# Nanobody substitutions at the SecB interface

The target was SecB, a bacterial chaperone that keeps newly made proteins unfolded for export. Its binding site combined a strand (Phe11 to Ile13) and the loop leading into it, a loop carrying Val89 and Pro90, and helices that set hydrophobic residues such as Pro96, Leu97 and Leu141 among the acidic Glu92, Glu93 and Glu134.

The structures here were modeled, and every statement about binding is a prediction from those models, not a measurement.

Target sequence: MSEAQQPQASFQIEKIYVKDISLEIPNAPQAFMQQAQPQVEVQINTASSQFADVYFEVTVSATVTARAEERTLFLAEAVQAGIFSVRNVPTEELDPLLGVACPTILYPYLRETISDLIARGGFPPVLLSAISFEALYMQRLQQRQQQQQQQQQQQQQQGGEGPRIEVAR

Starting nanobody: QVQLQESGGGLVQPGGSLRLSCAASGDISGILLIGWYRQSPGKQRELVATIFAGGGAHHVYSVKGRFTISRENAKNAWYLQMNSLKPEDTGVYYCHAILLGTPGSWGQGTQVTVSS

Computed backbone of the complex, before any changes:
Amino acid sequence: MSEAQQPQASFQIEKIYVKDISLEIPNAPQAFMQQAQPQVEVQINTASSQFADVYFEVTVSATVTARAEERTLFLAEAVQAGIFSVRNVPTEELDPLLGVACPTILYPYLRETISDLIARGGFPPVLLSAISFEALYMQRLQQRQQQQQQQQQQQQQQGGEGPRIEVAR
Amino acid sequence: QVQLQESGGGLVQPGGSLRLSCAASGDISGILLIGWYRQSPGKQRELVATIFAGGGAHHVYSVKGRFTISRENAKNAWYLQMNSLKPEDTGVYYCHAILLGTPGSWGQGTQVTVSS
């Protein structure tokens, strides 16, 4: 059996850093006198980009907005980043590494950064909830497959066979 | 170093079932994902299914609904349950692990033959 030994895949953390951080308290000092219970909204986003041969930057960002009675108490944002080196990984495994493994590694740092940031603003810290980046990745895969099916239907024929779902991307 | 060993392959008739096992030895801490791949005669190795360390699983379209990747808790083993097998599923099946900070590993492969 002369199957070439597959080169060993490697995946490493090269650096973890806060790429961007901001806190705004546009209605201070009156925001601190607010008696109504605040409503807190949290948005989480991920992104990745290749910036060199084997090097990728992955970010997980959080935007936290607290409001009471139409008054903004604070707006906090943080972008948690990491640089990862990825070598000799089968093409099909790169996307899930960047979309699941990397954000999962970064998220605890983002949670701490957001909590500390809000506390420095004089508010009770906000503890970001646990997130399944696996579930988010699966949703993104389904959306991508649905969009490809719609584009193929528009380019090929009207009617005919039903949607074709192509997985492994 | 992690070493992977597949088992459970064999000869089966179309429509039959097989259960492949991927057993790991060594330090499995840091496994980020496990993939099952197959290599049909004369073709390149292709992904069949992936399972993340957190348990989420993904299957390629050609096997969705027929194959199920899983992990046995508290054990160093992963499985590929293959149902409704077709001649097109014939090939050598490999498991592959990607680890944080440690070189990834391929198993030696197990032959699956679906023959009428």

Residues are numbered sequentially along each chain, not by an antibody scheme. All substitutions were in the nanobody, and each step was made on the best design so far, called the parent.

## CDR3 and the target's strand and loops

Step 1 made G101M in CDR3, and computed binding went down. Like glycine, Met101 formed a backbone hydrogen bond with target Phe11, and its side chain added packing on target Gln12 and Ile13. Elsewhere, binder Leu100 lost target Ile105, and binder Gly56 lost its hydrogen bond to target Glu134. The added packing brought no net benefit, and the starting design remained the parent.

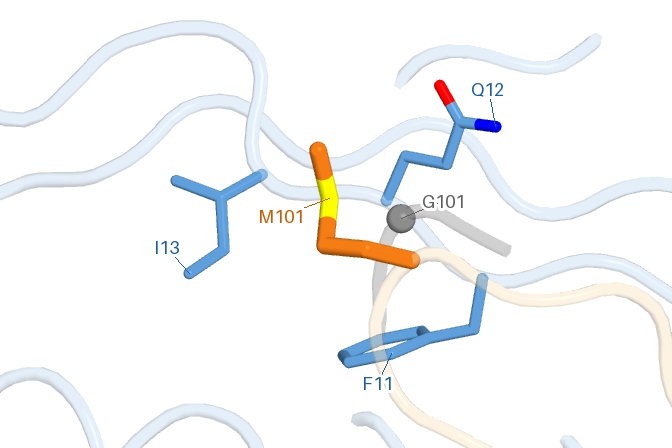
G101M beside target Phe11, Gln12 and Ile13, with the old side chain in gray, the new one in orange and target residues in blue. Throughout, dashed lines are the polar contacts of just the one model drawn; the text follows the consensus of the predictions, so the two can differ.

In step 2, H96N underperformed the parent in silico. Binder His96 had packed on target Pro90 and hydrogen-bonded to target Glu93, whereas asparagine only grazed Pro90. Binder Leu33 also lost contact with target Pro96. The smaller amide probably could not reach as the imidazole ring had, and histidine was kept.

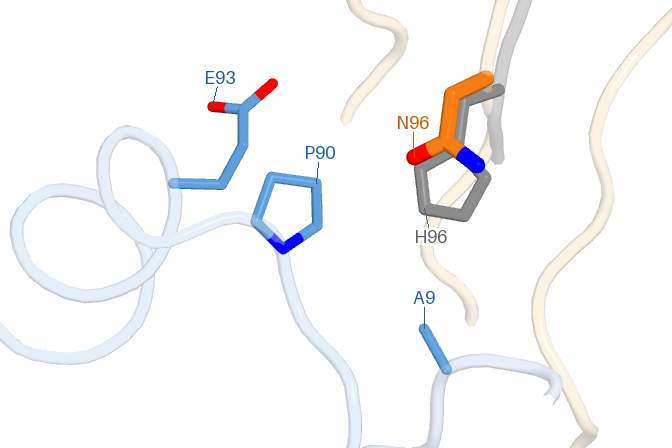
H96N with target Ala9, Pro90 and Glu93.

## CDR2 and the target's helices

With H59L in step 3, computed binding went up. Neither histidine nor leucine made a steady contact with SecB at this CDR2 position, so the contacts did not explain the gain. The Leu59 design became the parent.

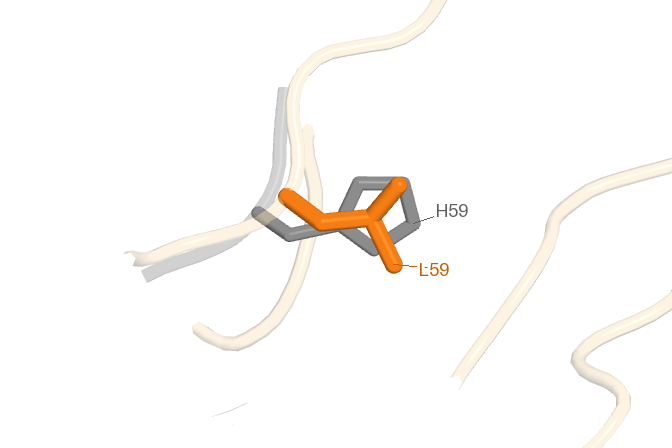
H59L, with no target residue near enough to be drawn.

Step 4 combined F52L and H58Y, and the pair outperformed the parent in silico. Binder Phe52 had spread across target Pro96, Val100, Glu134, Tyr137 and Met138, while the smaller leucine kept only Pro96 and Glu134. Binder His58 had rested on target Met138 and Leu141. Tyrosine kept Leu141, added target Pro96 and Ile165, and hydrogen-bonded to the backbone of target Glu92.

The pose also shifted. Binder Thr50 gained a hydrogen bond to target Glu93, binder Leu47 packed against that same glutamate, and the backbone of binder Gly55 bonded to target Glu134. Binder His96 lost its contacts, and binder Leu33 left target Pro96. The benefit may have come from this reseating of CDR2, though neither substitution could be credited alone. Both were carried forward.

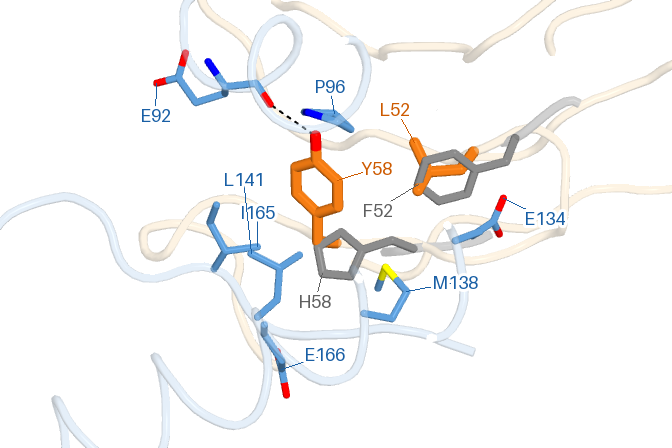
F52L and H58Y among target Glu92, Pro96, Glu134, Met138, Leu141, Ile165 and Glu166.

Step 5 introduced I34F, L52F and G55R, and computed binding dropped sharply. Binder position 34 only brushed target Glu93, before and after. The restored Phe52 regained target Val100 and Tyr137. Arg55, despite its positive charge, made no steady contact and lost the backbone bond that glycine had made to target Glu134.

Binder Gly56 lost its bond to Glu134 too, and binder Ala57 and Tyr58 lost theirs to the backbone of target Ala168 and Glu92, respectively. Distortion of the glycine-rich turn was a plausible cause, although the three substitutions were not separated. The parent stayed.

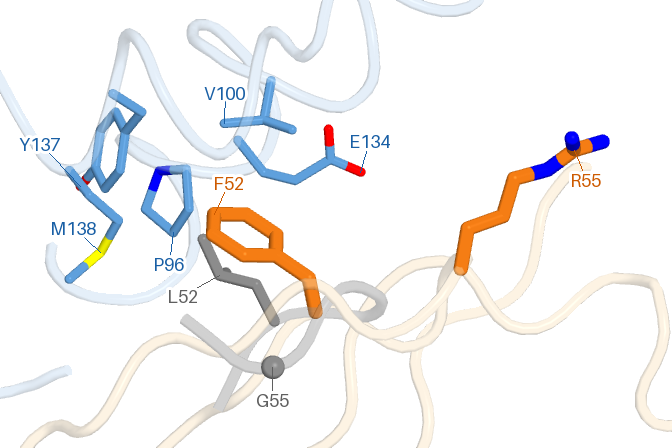
L52F and G55R near target Pro96, Val100, Glu134, Tyr137 and Met138.

The step 6 variant, carrying Y58I, L59H and L99F, outperformed its parent in silico. Binder Ile58 kept hydrophobic packing on target Pro96 and Leu141 but gave up tyrosine's contacts with target Glu92 and Ile165. Binder Leu59 had by then acquired a backbone bond to target Glu166 and packing on target Ala168, and both vanished with the return to histidine. Binder position 99 barely met target Phe11 as either residue.

Binder Ala57 and Lys64 also let go of the target's C-terminal tail, and binder Leu32 lost target Ala101. In exchange, binder Leu47, Thr50 and Val60 gained packing on target Pro90, Glu93 and Glu92, respectively. This suggested that a close fit around those residues was worth more than holding the tail. All three substitutions entered the new parent.

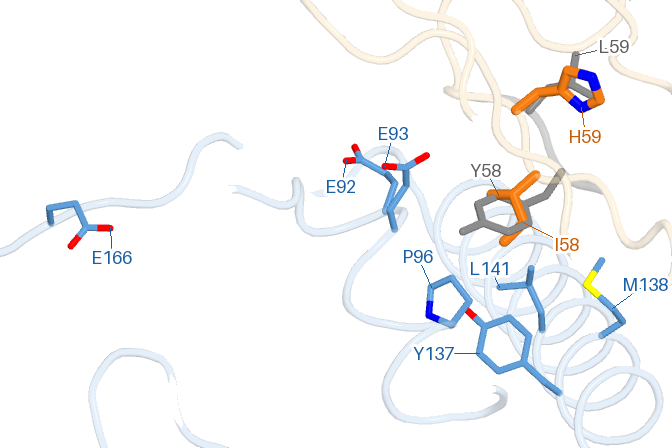
Y58I and L59H with target Glu92, Glu93, Pro96, Tyr137, Met138, Leu141 and Glu166.

## The CDRs across the strand and helices

Step 7 made L32D, F99Y and G104S, leaving computed binding about level. In CDR1, Asp32 kept leucine's contact with target Phe11 but lost target Leu97. Binder Tyr99 stayed at the margin of the interface. Binder Ser104 retained the backbone bond to target Ala9 and added packing there, along with further hydrogen bonds to Ala9 and target Gln8. Gains and losses may have canceled, and the parent was retained.

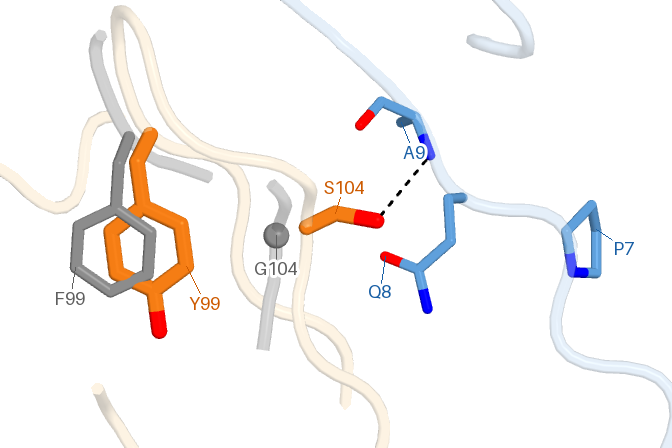
G104S and F99Y beside target Pro7, Gln8 and Ala9.

G56L, in step 8, underperformed heavily in silico. The backbone of binder Gly56 had bonded to target Glu134, but the leucine lay against target Ala9, Ser10 and Phe11 in a different pose altogether. Glycine permits tight turns and takes little room, so the bulky side chain was probably incompatible with the parent's arrangement. It was discarded.

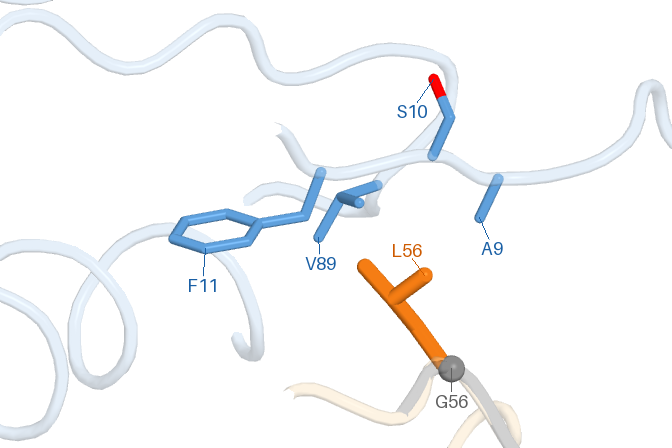
G56L with target Ala9, Ser10, Phe11 and Val89, the old binder overlaid on the new pose.

Step 9 paired F99I with G101H, and computed binding was essentially unchanged. Binder Ile99 remained peripheral. Binder His101 kept the backbone bond to target Phe11, packed on target Gln12 and Ile13, and hydrogen-bonded to the Ile13 backbone. Binder Leu32 regained target Ala101, but binder Leu100 lost target Gln12 and Ile105, and binder Tyr37 lost packing on target Glu93. As with methionine, a side chain at 101 seemed to gain contacts partly at Leu100's expense. Neither substitution was kept.

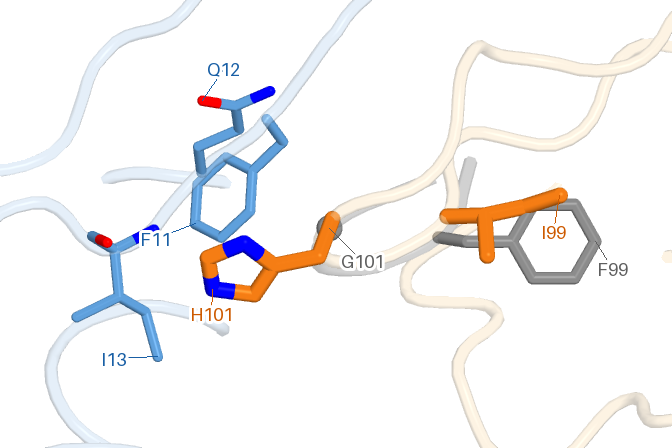
G101H and F99I along target Phe11, Gln12 and Ile13.

After L52I and L100Y in step 10, computed binding fell steeply. Binder Ile52 added target Val100 and Tyr137 to leucine's contacts. Binder Tyr100 held target Phe11 and Ile105 but lost Gln12 and Ile13. A rigid, polar-tipped ring may have suited this largely hydrophobic patch poorly, or the branched isoleucine may have strained CDR2. The step could not distinguish these, and both leucines stayed.

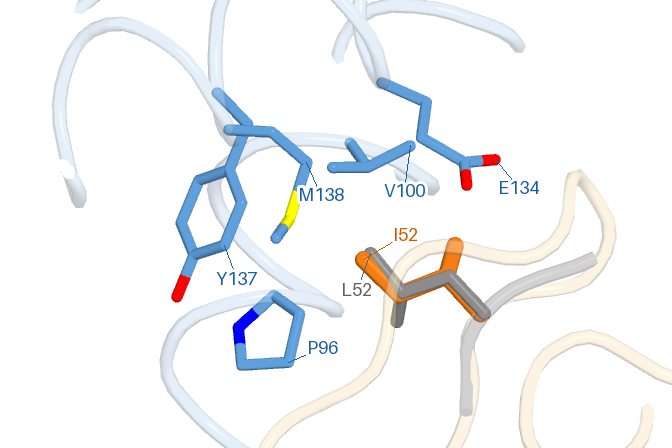
L52I against target Pro96, Val100, Glu134, Tyr137 and Met138.

Step 11 tested L33I, I98Y and P103N, which together underperformed the parent in silico by a wide margin. Binder Ile33 added target Pro96, and binder Asn103 touched target Gln8 as proline had. Binder Tyr98 kept target Val89 and Glu93, gaining a hydrogen bond to Glu93 and contact with target Ala9, but it lost target Leu97. Binder Leu100 also slipped off target Gln12. Poorer hydrophobic packing at 98 or the loss of proline's rigidity could have contributed. None of the three was adopted.

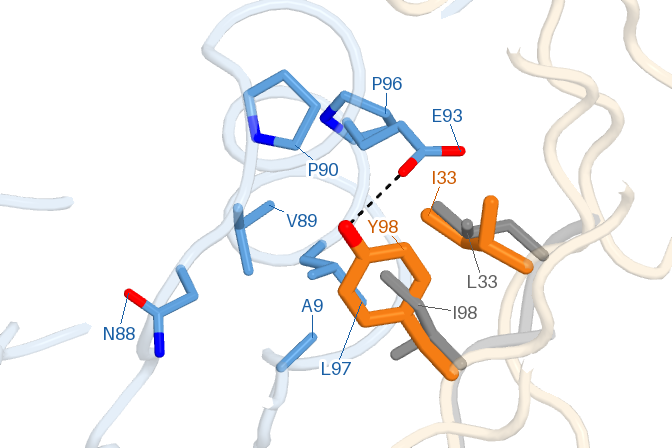
I98Y and L33I among target Ala9, Asn88, Val89, Pro90, Glu93, Pro96 and Leu97.

## CDR2 at target Glu93 and Glu134

Computed binding went down in step 12, with I34N, T50N and F99I. Binder Asn34 lost isoleucine's faint touch on target Glu93, and binder Ile99 again contributed little contact. Binder Asn50 still packed on Glu93 but lacked threonine's hydrogen bond. Binder Leu52 traded target Pro96 for Val100, while binder Val60 and Leu100 lost target Glu92 and Gln12, respectively. The missing bond was one likely factor, though placing a polar residue at the usually buried position 34 might also have hurt. The parent was unchanged.

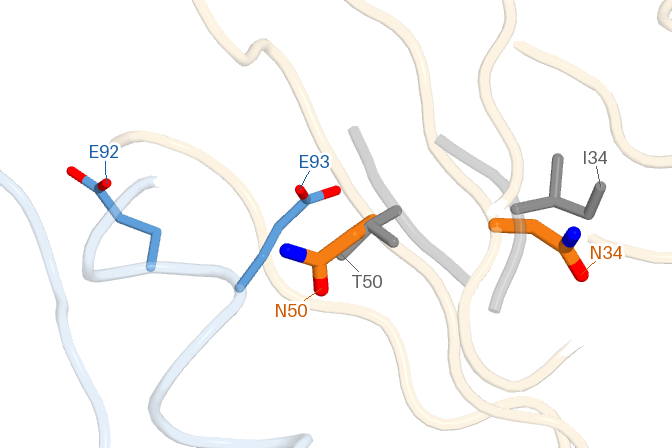
T50N and I34N near target Glu92 and Glu93.

In step 13, G54A performed on par with the parent in silico. Alanine preserved the backbone bond to target Glu134, and binder Leu52 picked up target Val100. This part of the turn apparently had room for a methyl group, but with no clear gain, glycine was kept.

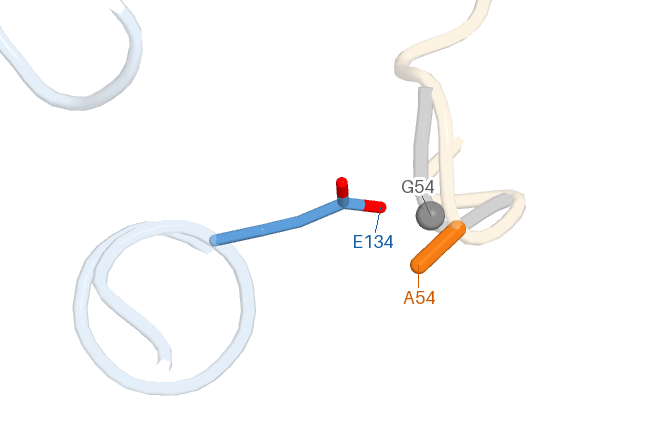
G54A beside target Glu134.

Step 14 made G55L, and computed binding went down greatly. The backbone bond to target Glu134 gave way to a glancing contact and the pose shifted. Binder Leu47, Val60 and Leu100 lost target Pro90, Glu92 and Gln12, respectively. Together with the arginine variant, this suggested that large side chains at 55 disrupted the turn, whether charged or hydrophobic. Gly55 stayed.

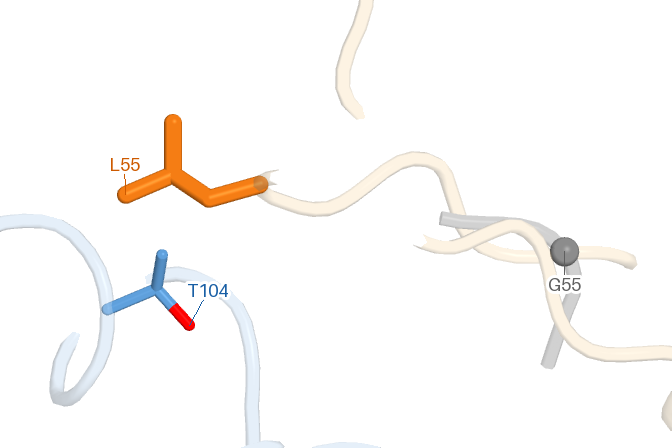
G55L near target Thr104, with the old binder overlaid on the new pose.

T50A, in step 15, severely underperformed in silico. Binder Thr50 had both packed on and hydrogen-bonded to target Glu93, whereas alanine made no steady contact. The pose shifted, with binder Leu47 leaving target Pro90 and Glu93, and binder Leu33 leaving target Leu97. Consistent with the asparagine variant, threonine's hydroxyl appeared to help fix the nanobody against the carboxylate. The substitution was dropped.

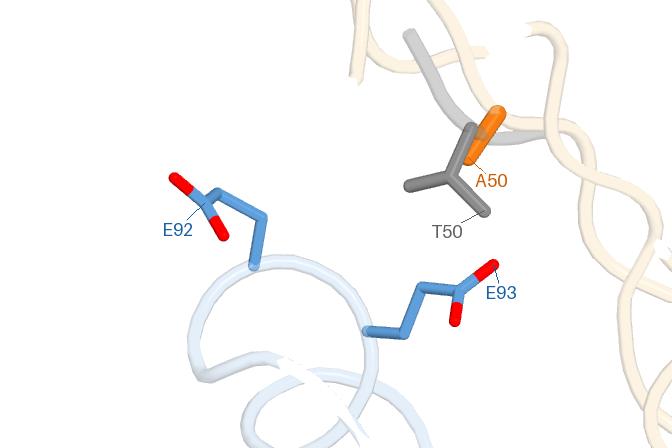
T50A with target Glu92 and Glu93.

## What the predictions favor against SecB

The best design came from step 6 and differed from the start by F52L, H58I and L99F. It far outperformed the starting nanobody in silico, and its interface was predicted with confidence.

Final nanobody: QVQLQESGGGLVQPGGSLRLSCAASGDISGILLIGWYRQSPGKQRELVATILAGGGAIHVYSVKGRFTISRENAKNAWYLQMNSLKPEDTGVYYCHAIFLGTPGSWGQGTQVTVSS

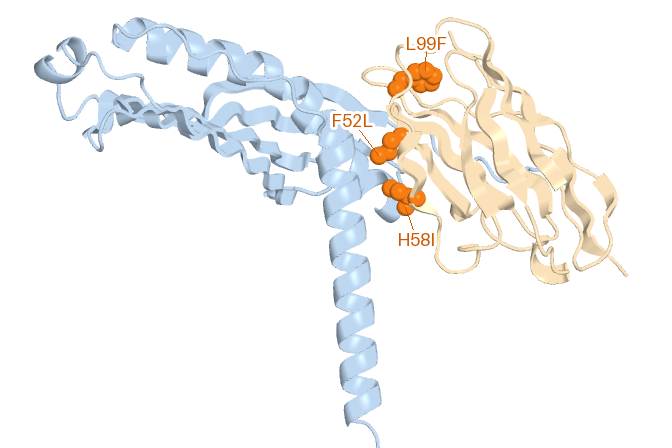
The whole final complex, with SecB in pale blue, the nanobody in pale orange and side chains that differ from the start as orange spheres.

The predictions favored hydrogen bonds to two target glutamates. Glu93 was held by the hydroxyls of binder Thr50 and Tyr37, and Glu134 by the backbone of binder residues 54 to 56. Glycine was preferred at 55 and 56, while 54 tolerated alanine. Binder His96 was preferred to asparagine, though only the starting pose was tested.

Around those bonds, the best model used medium-sized aliphatic side chains. Binder Leu52 and Ile58 covered target Pro96, binder Leu32, Leu33 and Ile98 met target Leu97, and binder Leu47 and Val60 lay against target Glu92. Binder Leu100 packed on target Phe11, Ile13 and Ile105, while binder Gly101 and Gly104 paired backbones with target Phe11 and Ala9. Binder position 99 made little contact with any residue tried.

The predictions argued most clearly against bulk at binder positions 55 and 56 and against removing the Thr50 hydroxyl. Tyrosine at 98 or 100 was also suspect, although each was tested only alongside other substitutions. Extra contacts at 52, 101 or 104 did not by themselves signal better computed binding.